User: The target is a glycosyltransferase family A protein from Enterobacterales, possibly just one domain of it. The binder is a nanobody.

Target sequence: MINFTIFTPTYNRADTLERCYRSILLQKRIDIEWLIIDDGSTDNTKFLVEKFMAEGKIRIVYIYQNNAGKQVAWNVAIQNANGQYFIGLDSDDALYEDALSVLFPKNK

Starting nanobody: QVQLVESGGGLVQAGDSLRLSCAASGRISSNFQIAWFRQAPGKEREFVAAIYLGIEILYYADSVRGRFTISKDNAKNTVNLRMNSLKSEDTAIYYCAAVDSTDLTRVEDPDYWDYWGQGTQVTVSS

Co-folded model of the target and the binder:
């Protein structure tokens, strides 16, 4: 059973969040939960996340908090994560194709 | 060629927090994983938490999930274990371990890990 929680803290990064999302969709052979901690955004972040959730391509958990910083967001993420493995991915960053699946050798 | 030194152990009361550090030196690459294991008296060494240094993937034993946090401190070149809400059953010698491998499926197996520190004692009194 393979199960990742990808944690993304975000704050006013609606301009980069879709690229981040699309890079997660490229990961193969991995059961993924995307946990977004919105640290008080005032841009279009919420509407964009709702669009991704409506697409239904991966499990997305969205939690809004008043701006309290990345360390607080990390603690919230770990308490709410359901994945066996946990990885952080910033809202302005992206995973390359197969970044996660290569860590689970096939037919070992 | 890799040396690991643990620090930060001690005697605390149940409910307290404690921070352990693992100082790693030698040939450490981004393929390395670092883990914490613990061994209570009369018990076998058991997995606590691991970090893959490449893209910083974290993994926790169920017994510590939500209470312990493993993290990397790049400025000090350490891997830290913050232990919150400590219980008497957390009493053990805590060991840092390392392996030059990207295989996440074997992290709970003590035989998977090639390098070990000397251990640091954590004692939790009620």

Where do they meet?

Advisor: All structures and binding effects here are computed, not measured. Numbering runs sequentially along each chain, without an antibody scheme.

The target site is largely hydrophobic, with Phe4, Tyr85, Phe86 and Ile87 on strands, Trp74 and Leu103 on helices, and Gln84, Phe104 and Pro105 in loops. The nanobody reaches it mainly through two binding loops, CDR2 and CDR3.

User: The first round is Leu58Asn. This CDR2 leucine rests against target Trp74 and Phe86 and shares a backbone hydrogen bond with Phe86. Is the variant predicted to improve on the start?

Advisor: No, it is a predicted step backward, so the start remains the current lead. No reliable binding pose emerges. A polar amide probably suits those aromatic rings less well than leucine does.

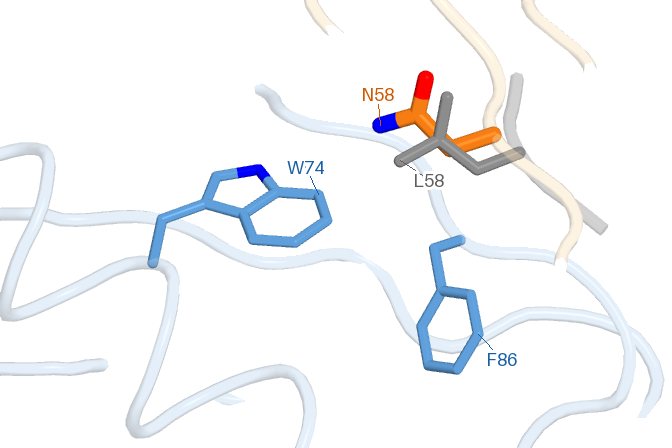
Leu58Asn beside target Trp74 and Phe86, with the old side chain gray, the new one orange and target residues blue. Throughout, dashed lines are the polar contacts of just the one model drawn; the description keeps to bonds found in a majority of the models.

User: In CDR3, Thr105 touches target Phe104. Is Thr105Tyr a favourable change?

Advisor: No, it is predicted to be unfavourable and is dropped. The nanobody cannot be placed with confidence. The rigid ring may fit poorly here, though there are no contacts to confirm that.

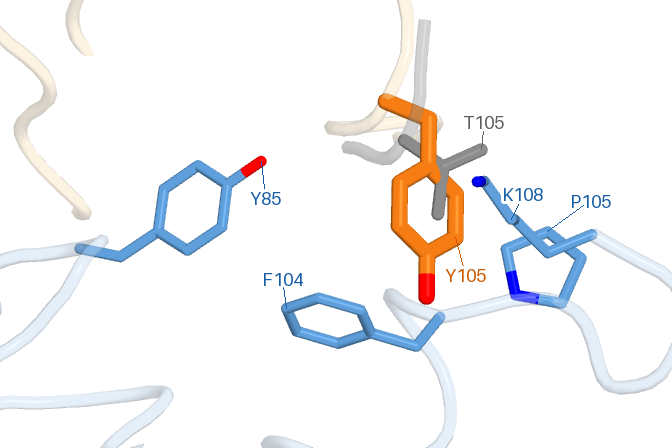
Thr105Tyr with target Tyr85, Phe104, Pro105 and Lys108.

User: Trp113, also in CDR3, has no lasting contact with the target. Is Trp113Tyr likely to hurt?

Advisor: No, it is predicted to help greatly, and this becomes the current lead. The tyrosine makes no lasting contact either, and binder Thr102 eases away from target Leu103, so the contacts do not explain the gain. An effect on the loop's shape is one possibility.

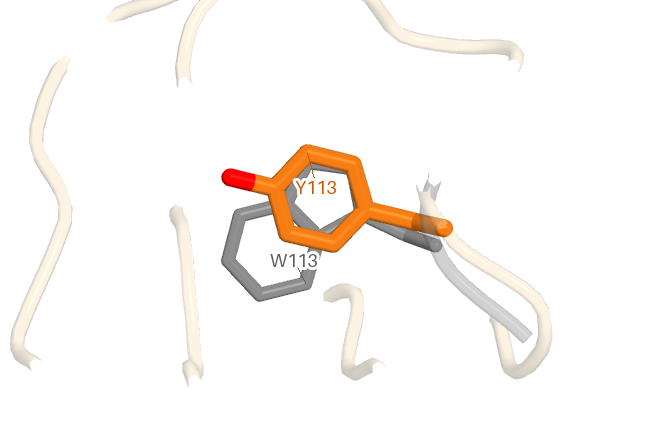
Trp113Tyr, with no target residue near enough to draw.

User: Binder Ile57 sits against target Phe4, Tyr85 and Ile87. Binder Asp103 touches target Pro105 and forms a salt bridge with Lys108, while binder Arg106 has no steady partner. Does Ile57Tyr/Asp103Leu/Arg106Lys tighten or loosen binding?

Advisor: Predicted binding loosens sharply, and the current lead stays. There is no dependable pose. Crowding at position 57 and loss of the charge at 103 are both plausible causes, but this round cannot separate them.

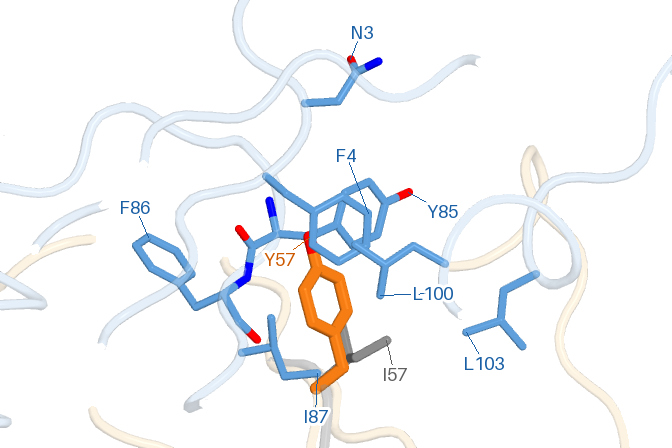
Ile57Tyr, laid onto the earlier design's pose, near target Phe4, Tyr85 and Ile87.

User: Is Ile57Val alone, facing that same cluster, an improvement?

Advisor: No, it is predicted to be roughly equal, so isoleucine stays. Valine keeps target Phe4 and Tyr85 but lets go of Ile87. Its similar branched shape seems to preserve enough of the fit.

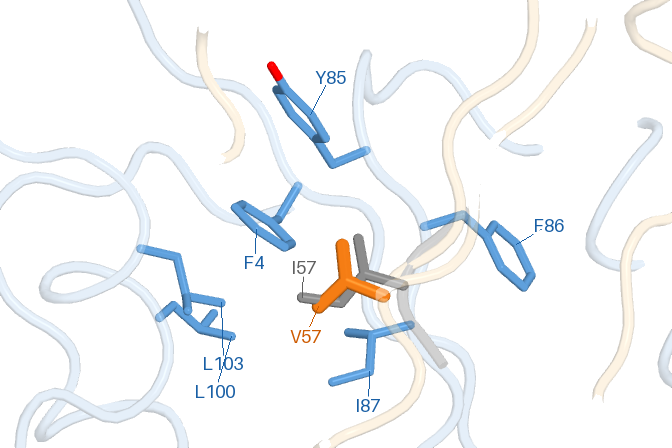
Ile57Val with target Phe4, Tyr85 and Ile87.

User: Is replacing that isoleucine with a large aromatic, Ile57Trp, favourable?

Advisor: No, it is predicted to be strongly unfavourable and is discarded. No convincing pose is found, which suggests that the space among the target's strand residues cannot take a double ring.

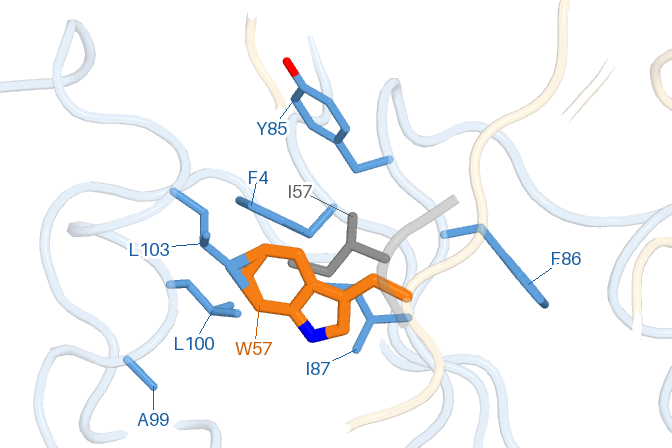
Ile57Trp with target Phe4, Tyr85, Ile87 and Leu103.

User: Nearby in CDR2, Ile55 leans on target Ile87. Is Ile55Met likely to hurt?

Advisor: No, it is predicted to help, and it joins Trp113Tyr in the current lead. Methionine touches the same Ile87, so no new partner accounts for the gain. Its longer, flexible chain may settle more comfortably on this hydrophobic surface.

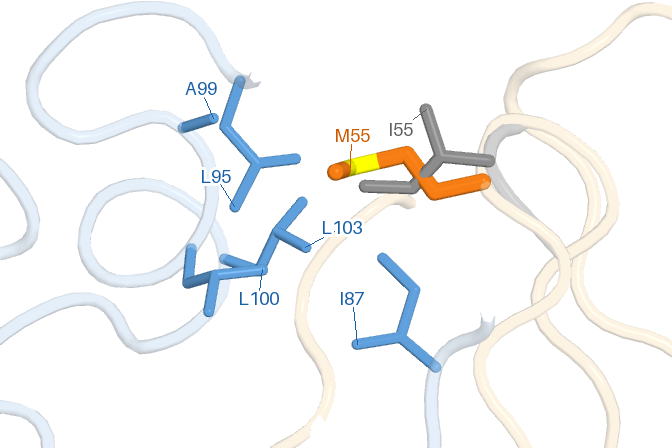
Ile55Met with target Ile87, Leu95, Ala99, Leu100 and Leu103.

User: Binder Thr105 still meets target Phe104. With Thr105Gln, is binding tightened or loosened?

Advisor: Loosened, going by the prediction, so threonine stays. Glutamine also reaches Phe104, and the contacts leave the loss unexplained.

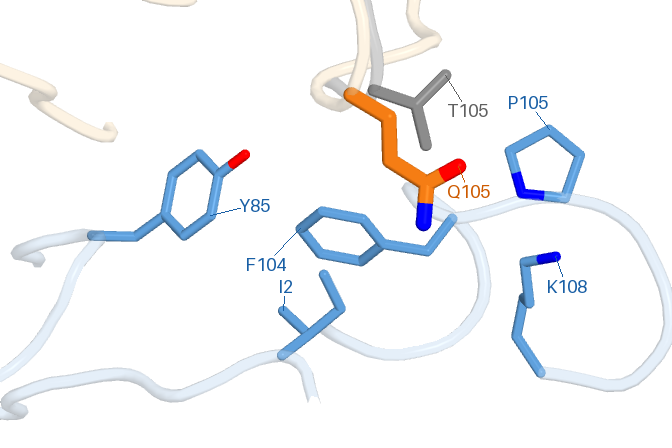
Thr105Gln with target Tyr85, Phe104, Pro105 and Lys108.

User: In the current lead, Leu58 lies against target Phe86 and hydrogen-bonds to its backbone. Is Leu58Val an improvement?

Advisor: No, the prediction is about level, and leucine is retained. Valine preserves both interactions. The hydrogen bond uses only main-chain atoms, and a smaller hydrophobic side chain apparently covers the ring adequately.

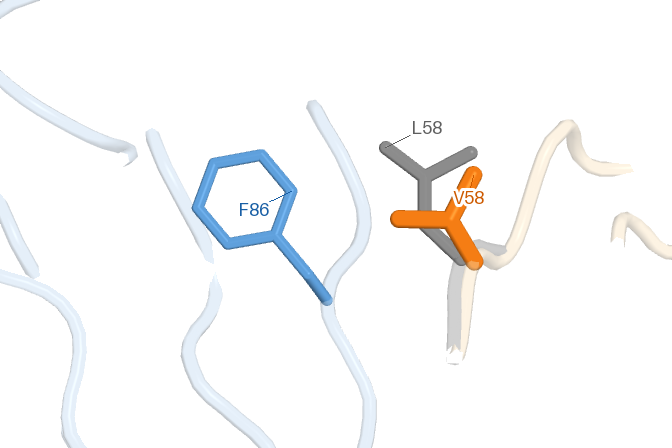
Leu58Val beside target Phe86.

User: Binder Tyr52, Leu58 and Thr105 contact target Leu103, Phe86 and Phe104, respectively. Is Tyr52Asp/Leu58Lys/Thr105Gln favourable?

Advisor: No, it is predicted to be very unfavourable and is not kept. The pose becomes uncertain. Thr105Gln is already harmful alone, and putting charges against hydrophobic residues probably adds a cost, since charged groups must shed water to sit there.

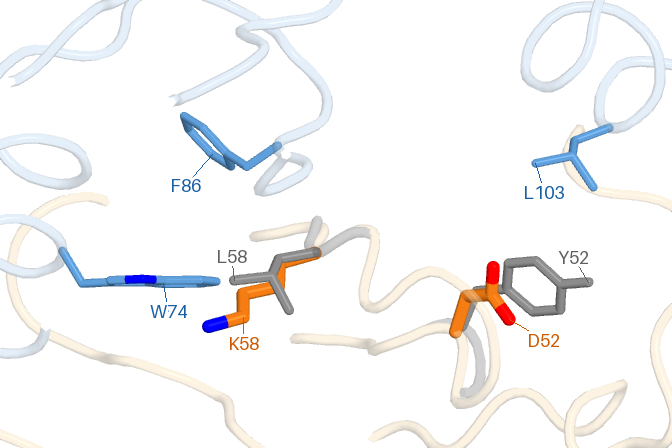
Leu58Lys and Tyr52Asp, laid onto the earlier design's pose, with target Trp74, Phe86 and Leu103.

User: Binder Tyr59 rests on target Gln84 and Tyr85, and binder Thr102 grazes target Leu103. Binder Leu104 nestles among target Tyr85, Leu103 and Phe104, its backbone hydrogen-bonding to Tyr85 and Leu103. Is Tyr59Ile/Thr102Ile/Leu104Val likely to hurt?

Advisor: Yes, it is predicted to hurt badly, so the current lead holds. Ile59 keeps only target Tyr85, Ile102 brushes target Val102 and Leu103, and Val104 keeps its neighbours but loses the hydrogen bond to Tyr85. Binder Ile57 also trades target Tyr85 for Leu103. A poorer fit around Tyr85 may be responsible, though no single change can be blamed.

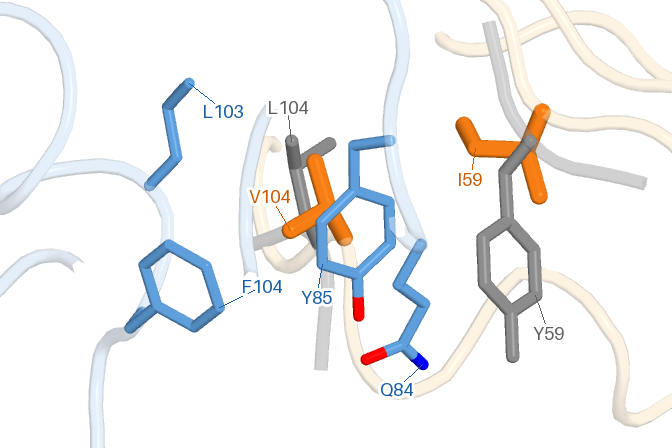
Leu104Val and Tyr59Ile with target Gln84, Tyr85, Leu103 and Phe104.

User: Back at binder Ile57, against target Phe4, Tyr85 and Ile87, does Ile57Met tighten or loosen binding?

Advisor: It loosens modelled binding greatly and is rejected. No trustworthy pose remains. With valine tolerated but neither methionine nor tryptophan, this position seems to need a compact side chain that branches close to the backbone.

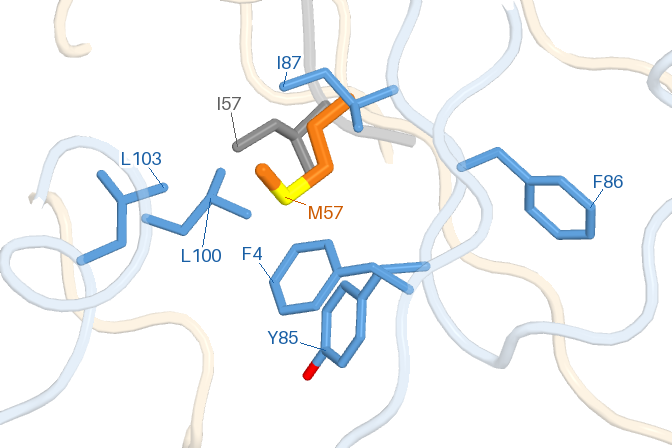
Ile57Met with target Phe4, Tyr85 and Ile87.

User: Phe32 in CDR1 and Val107 in CDR3 have no steady target contact, while binder Thr105 touches target Phe104. Is Phe32Tyr/Thr105Asn/Val107Gln an improvement?

Advisor: Yes, it is a predicted improvement, and all three changes enter the current lead. Asn105 keeps the Phe104 contact and adds a hydrogen bond to the backbone of target Pro105. Gln107 just reaches target Tyr85, and binder Tyr32 has no steady partner. Asparagine may position its amide better than the longer glutamine does at 105, but the gain belongs to the group.

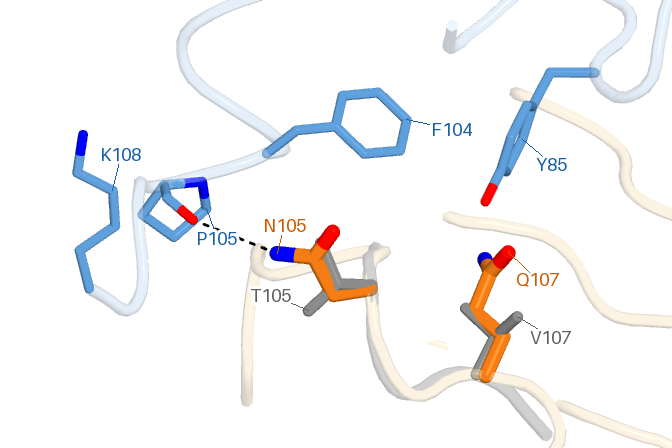
Thr105Asn and Val107Gln with target Tyr85, Phe104, Pro105 and Lys108.

User: Tyr52 in CDR2 presses on target Leu103. Is Tyr52Phe favourable?

Advisor: It is predicted to be neutral, and tyrosine stays. Phenylalanine makes the same contact, suggesting that the hydroxyl contributes little.

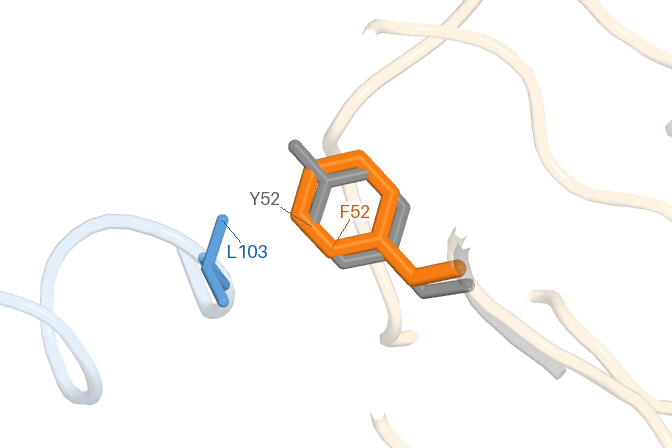
Tyr52Phe beside target Leu103.

User: Binder Glu56 skims target Phe86 and Ile87, binder Leu58 meets target Trp74 and Phe86, and binder Leu104 sits among target Tyr85, Leu103 and Phe104. Is Glu56Tyr/Leu58Tyr/Leu104Ile likely to hurt?

Advisor: Yes, a large loss is predicted, and the set is dropped. Tyr56 additionally skims target Gly88, Tyr58 keeps leucine's contacts, and binder Tyr60 gains target Ile78. However, Ile104 loses target Phe104, and binder Asn105 loses its hydrogen bond to target Pro105. The CDR3 losses may outweigh the extra contacts, although the changes are not tested separately.

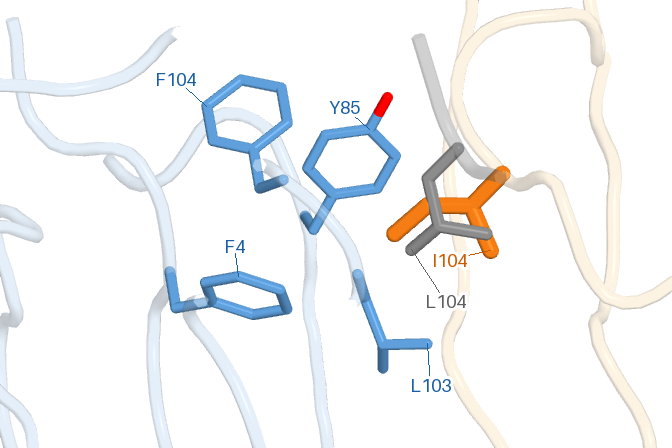
Leu104Ile with target Phe4, Tyr85, Leu103 and Phe104.

User: With Leu58Met, where leucine touches target Trp74 and Phe86, is binding tightened or loosened?

Advisor: Seemingly neither, by the prediction, so leucine remains. Methionine keeps both aromatic partners and the backbone hydrogen bond. Position 58 appears more forgiving of hydrophobic shape than position 57.

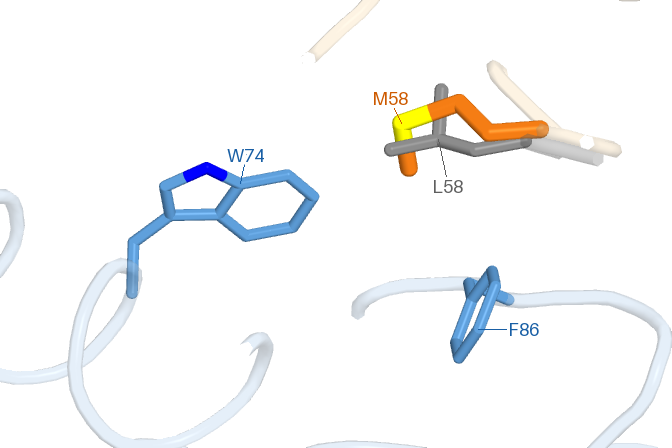
Leu58Met with target Trp74 and Phe86.

User: Binder Asp103 lies against target Pro105. Is Asp103Ile an improvement?

Advisor: No, it is a large predicted step backward and is not adopted. Isoleucine still touches Pro105, and binder Leu104 gains target Phe4. Binder Asn105, though, shifts from target Phe104 onto Pro105 and loses its hydrogen bond. Aspartate may help hold CDR3 in a useful arrangement.

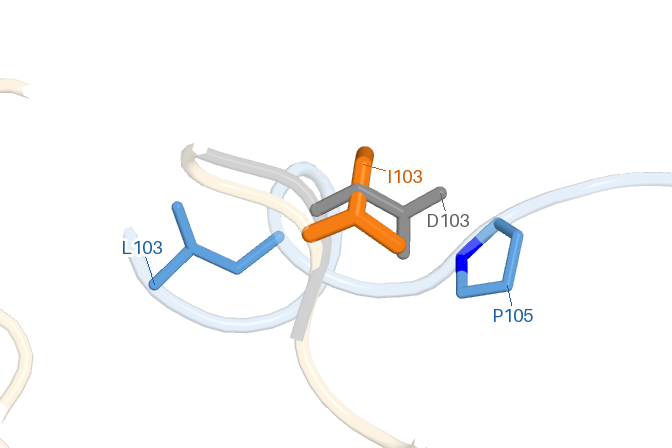
Asp103Ile with target Leu103 and Pro105.

User: Binder Tyr59 contacts target Gln84 and Tyr85, binder Thr102 grazes target Leu103, and binder Asn105 touches target Phe104 while bonding to the Pro105 backbone. Is Tyr59Phe/Thr102Asp/Asn105Arg favourable?

Advisor: It is predicted to be neither favourable nor harmful, leaving the current lead in place. Phe59 and Asp102 keep the earlier contacts. Arg105 retains target Phe104 and the hydrogen bond, and also leans on Pro105. Preserving these interactions may explain the tie, and length alone seems not to be the obstacle at binder position 105.

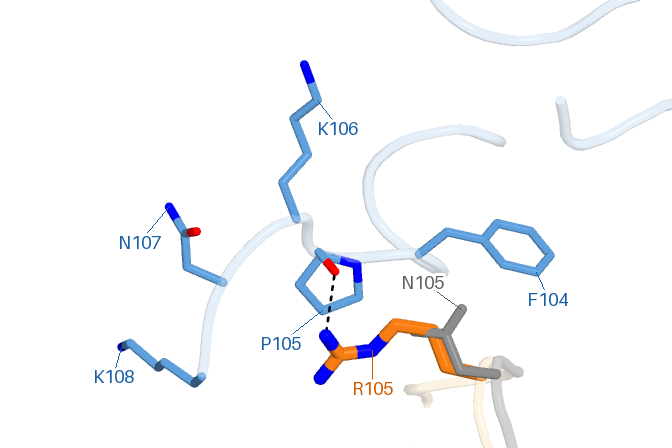
Asn105Arg with target Phe104, Pro105, Lys106, Asn107 and Lys108.

User: Ile57 in the current lead still meets target Phe4, Tyr85 and Ile87. Is Ile57Val likely to hurt in this background?

Advisor: No, predicted binding stays about the same, and isoleucine is kept. This time valine holds all those partners, and framework Arg65 gains a hydrogen bond to the backbone of target Asn82. A compact branched residue again appears sufficient.

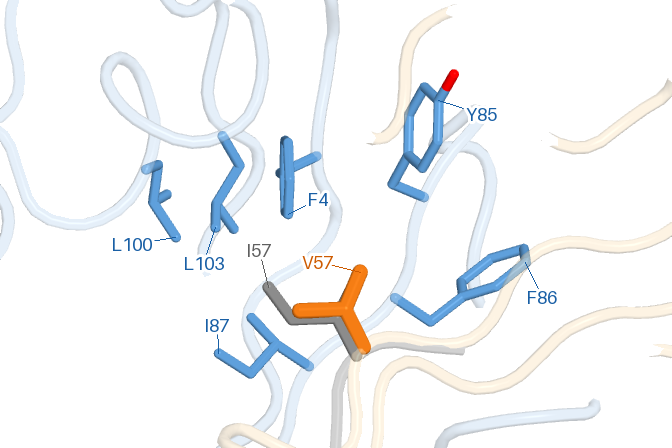
Ile57Val with target Phe4, Tyr85, Ile87 and Leu103.

User: Which design comes out best overall?

Advisor: The one carrying Phe32Tyr/Ile55Met/Thr105Asn/Val107Gln/Trp113Tyr. It is predicted to bind far better than the start, with a confidently modelled interface.

Final nanobody: QVQLVESGGGLVQAGDSLRLSCAASGRISSNYQIAWFRQAPGKEREFVAAIYLGMEILYYADSVRGRFTISKDNAKNTVNLRMNSLKSEDTAIYYCAAVDSTDLNRQEDPDYYDYWGQGTQVTVSS

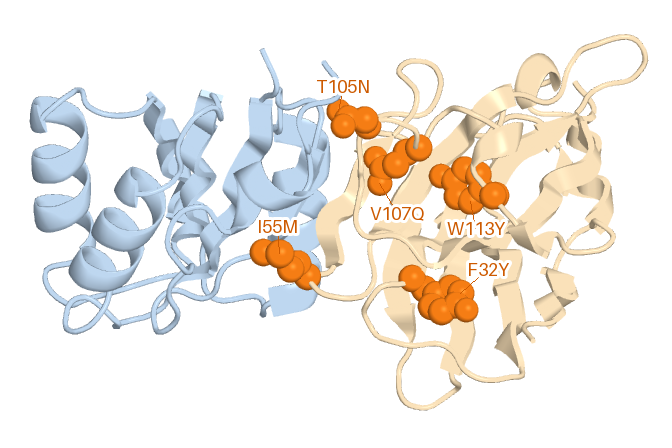
The whole final complex, with the target pale blue, the binder pale orange and side chains that differ from the start as orange spheres.

User: What does this target want from a binder?

Advisor: The predictions favour a hydrophobic CDR2 laid along the target's strand. Binder position 57 is selective, taking isoleucine or valine against target Phe4, Tyr85 and Ile87. Position 58 pairs its backbone with target Phe86 and accepts leucine, valine or methionine. Methionine is preferred to isoleucine at 55. Tyrosine or phenylalanine serves at 52 and probably at 59. Framework Arg65 and Gly66 add hydrogen bonds around target Gln79, Gly83 and Gln84.

In CDR3, they favour aspartate at 103, leucine at 104 against target Tyr85, Leu103 and Phe104, and a residue such as asparagine at 105 that can hydrogen-bond to the target Pro105 backbone. The support for those last two comes from combined changes. Tyrosine at binder position 113 is strongly favoured over tryptophan despite having no steady target contact.

The predictions argue against methionine or large rings at binder position 57, asparagine at 58, isoleucine at 103, and tyrosine or glutamine at 105. Less certainly, they also discourage charges at 52 and 58, and valine or isoleucine at 104.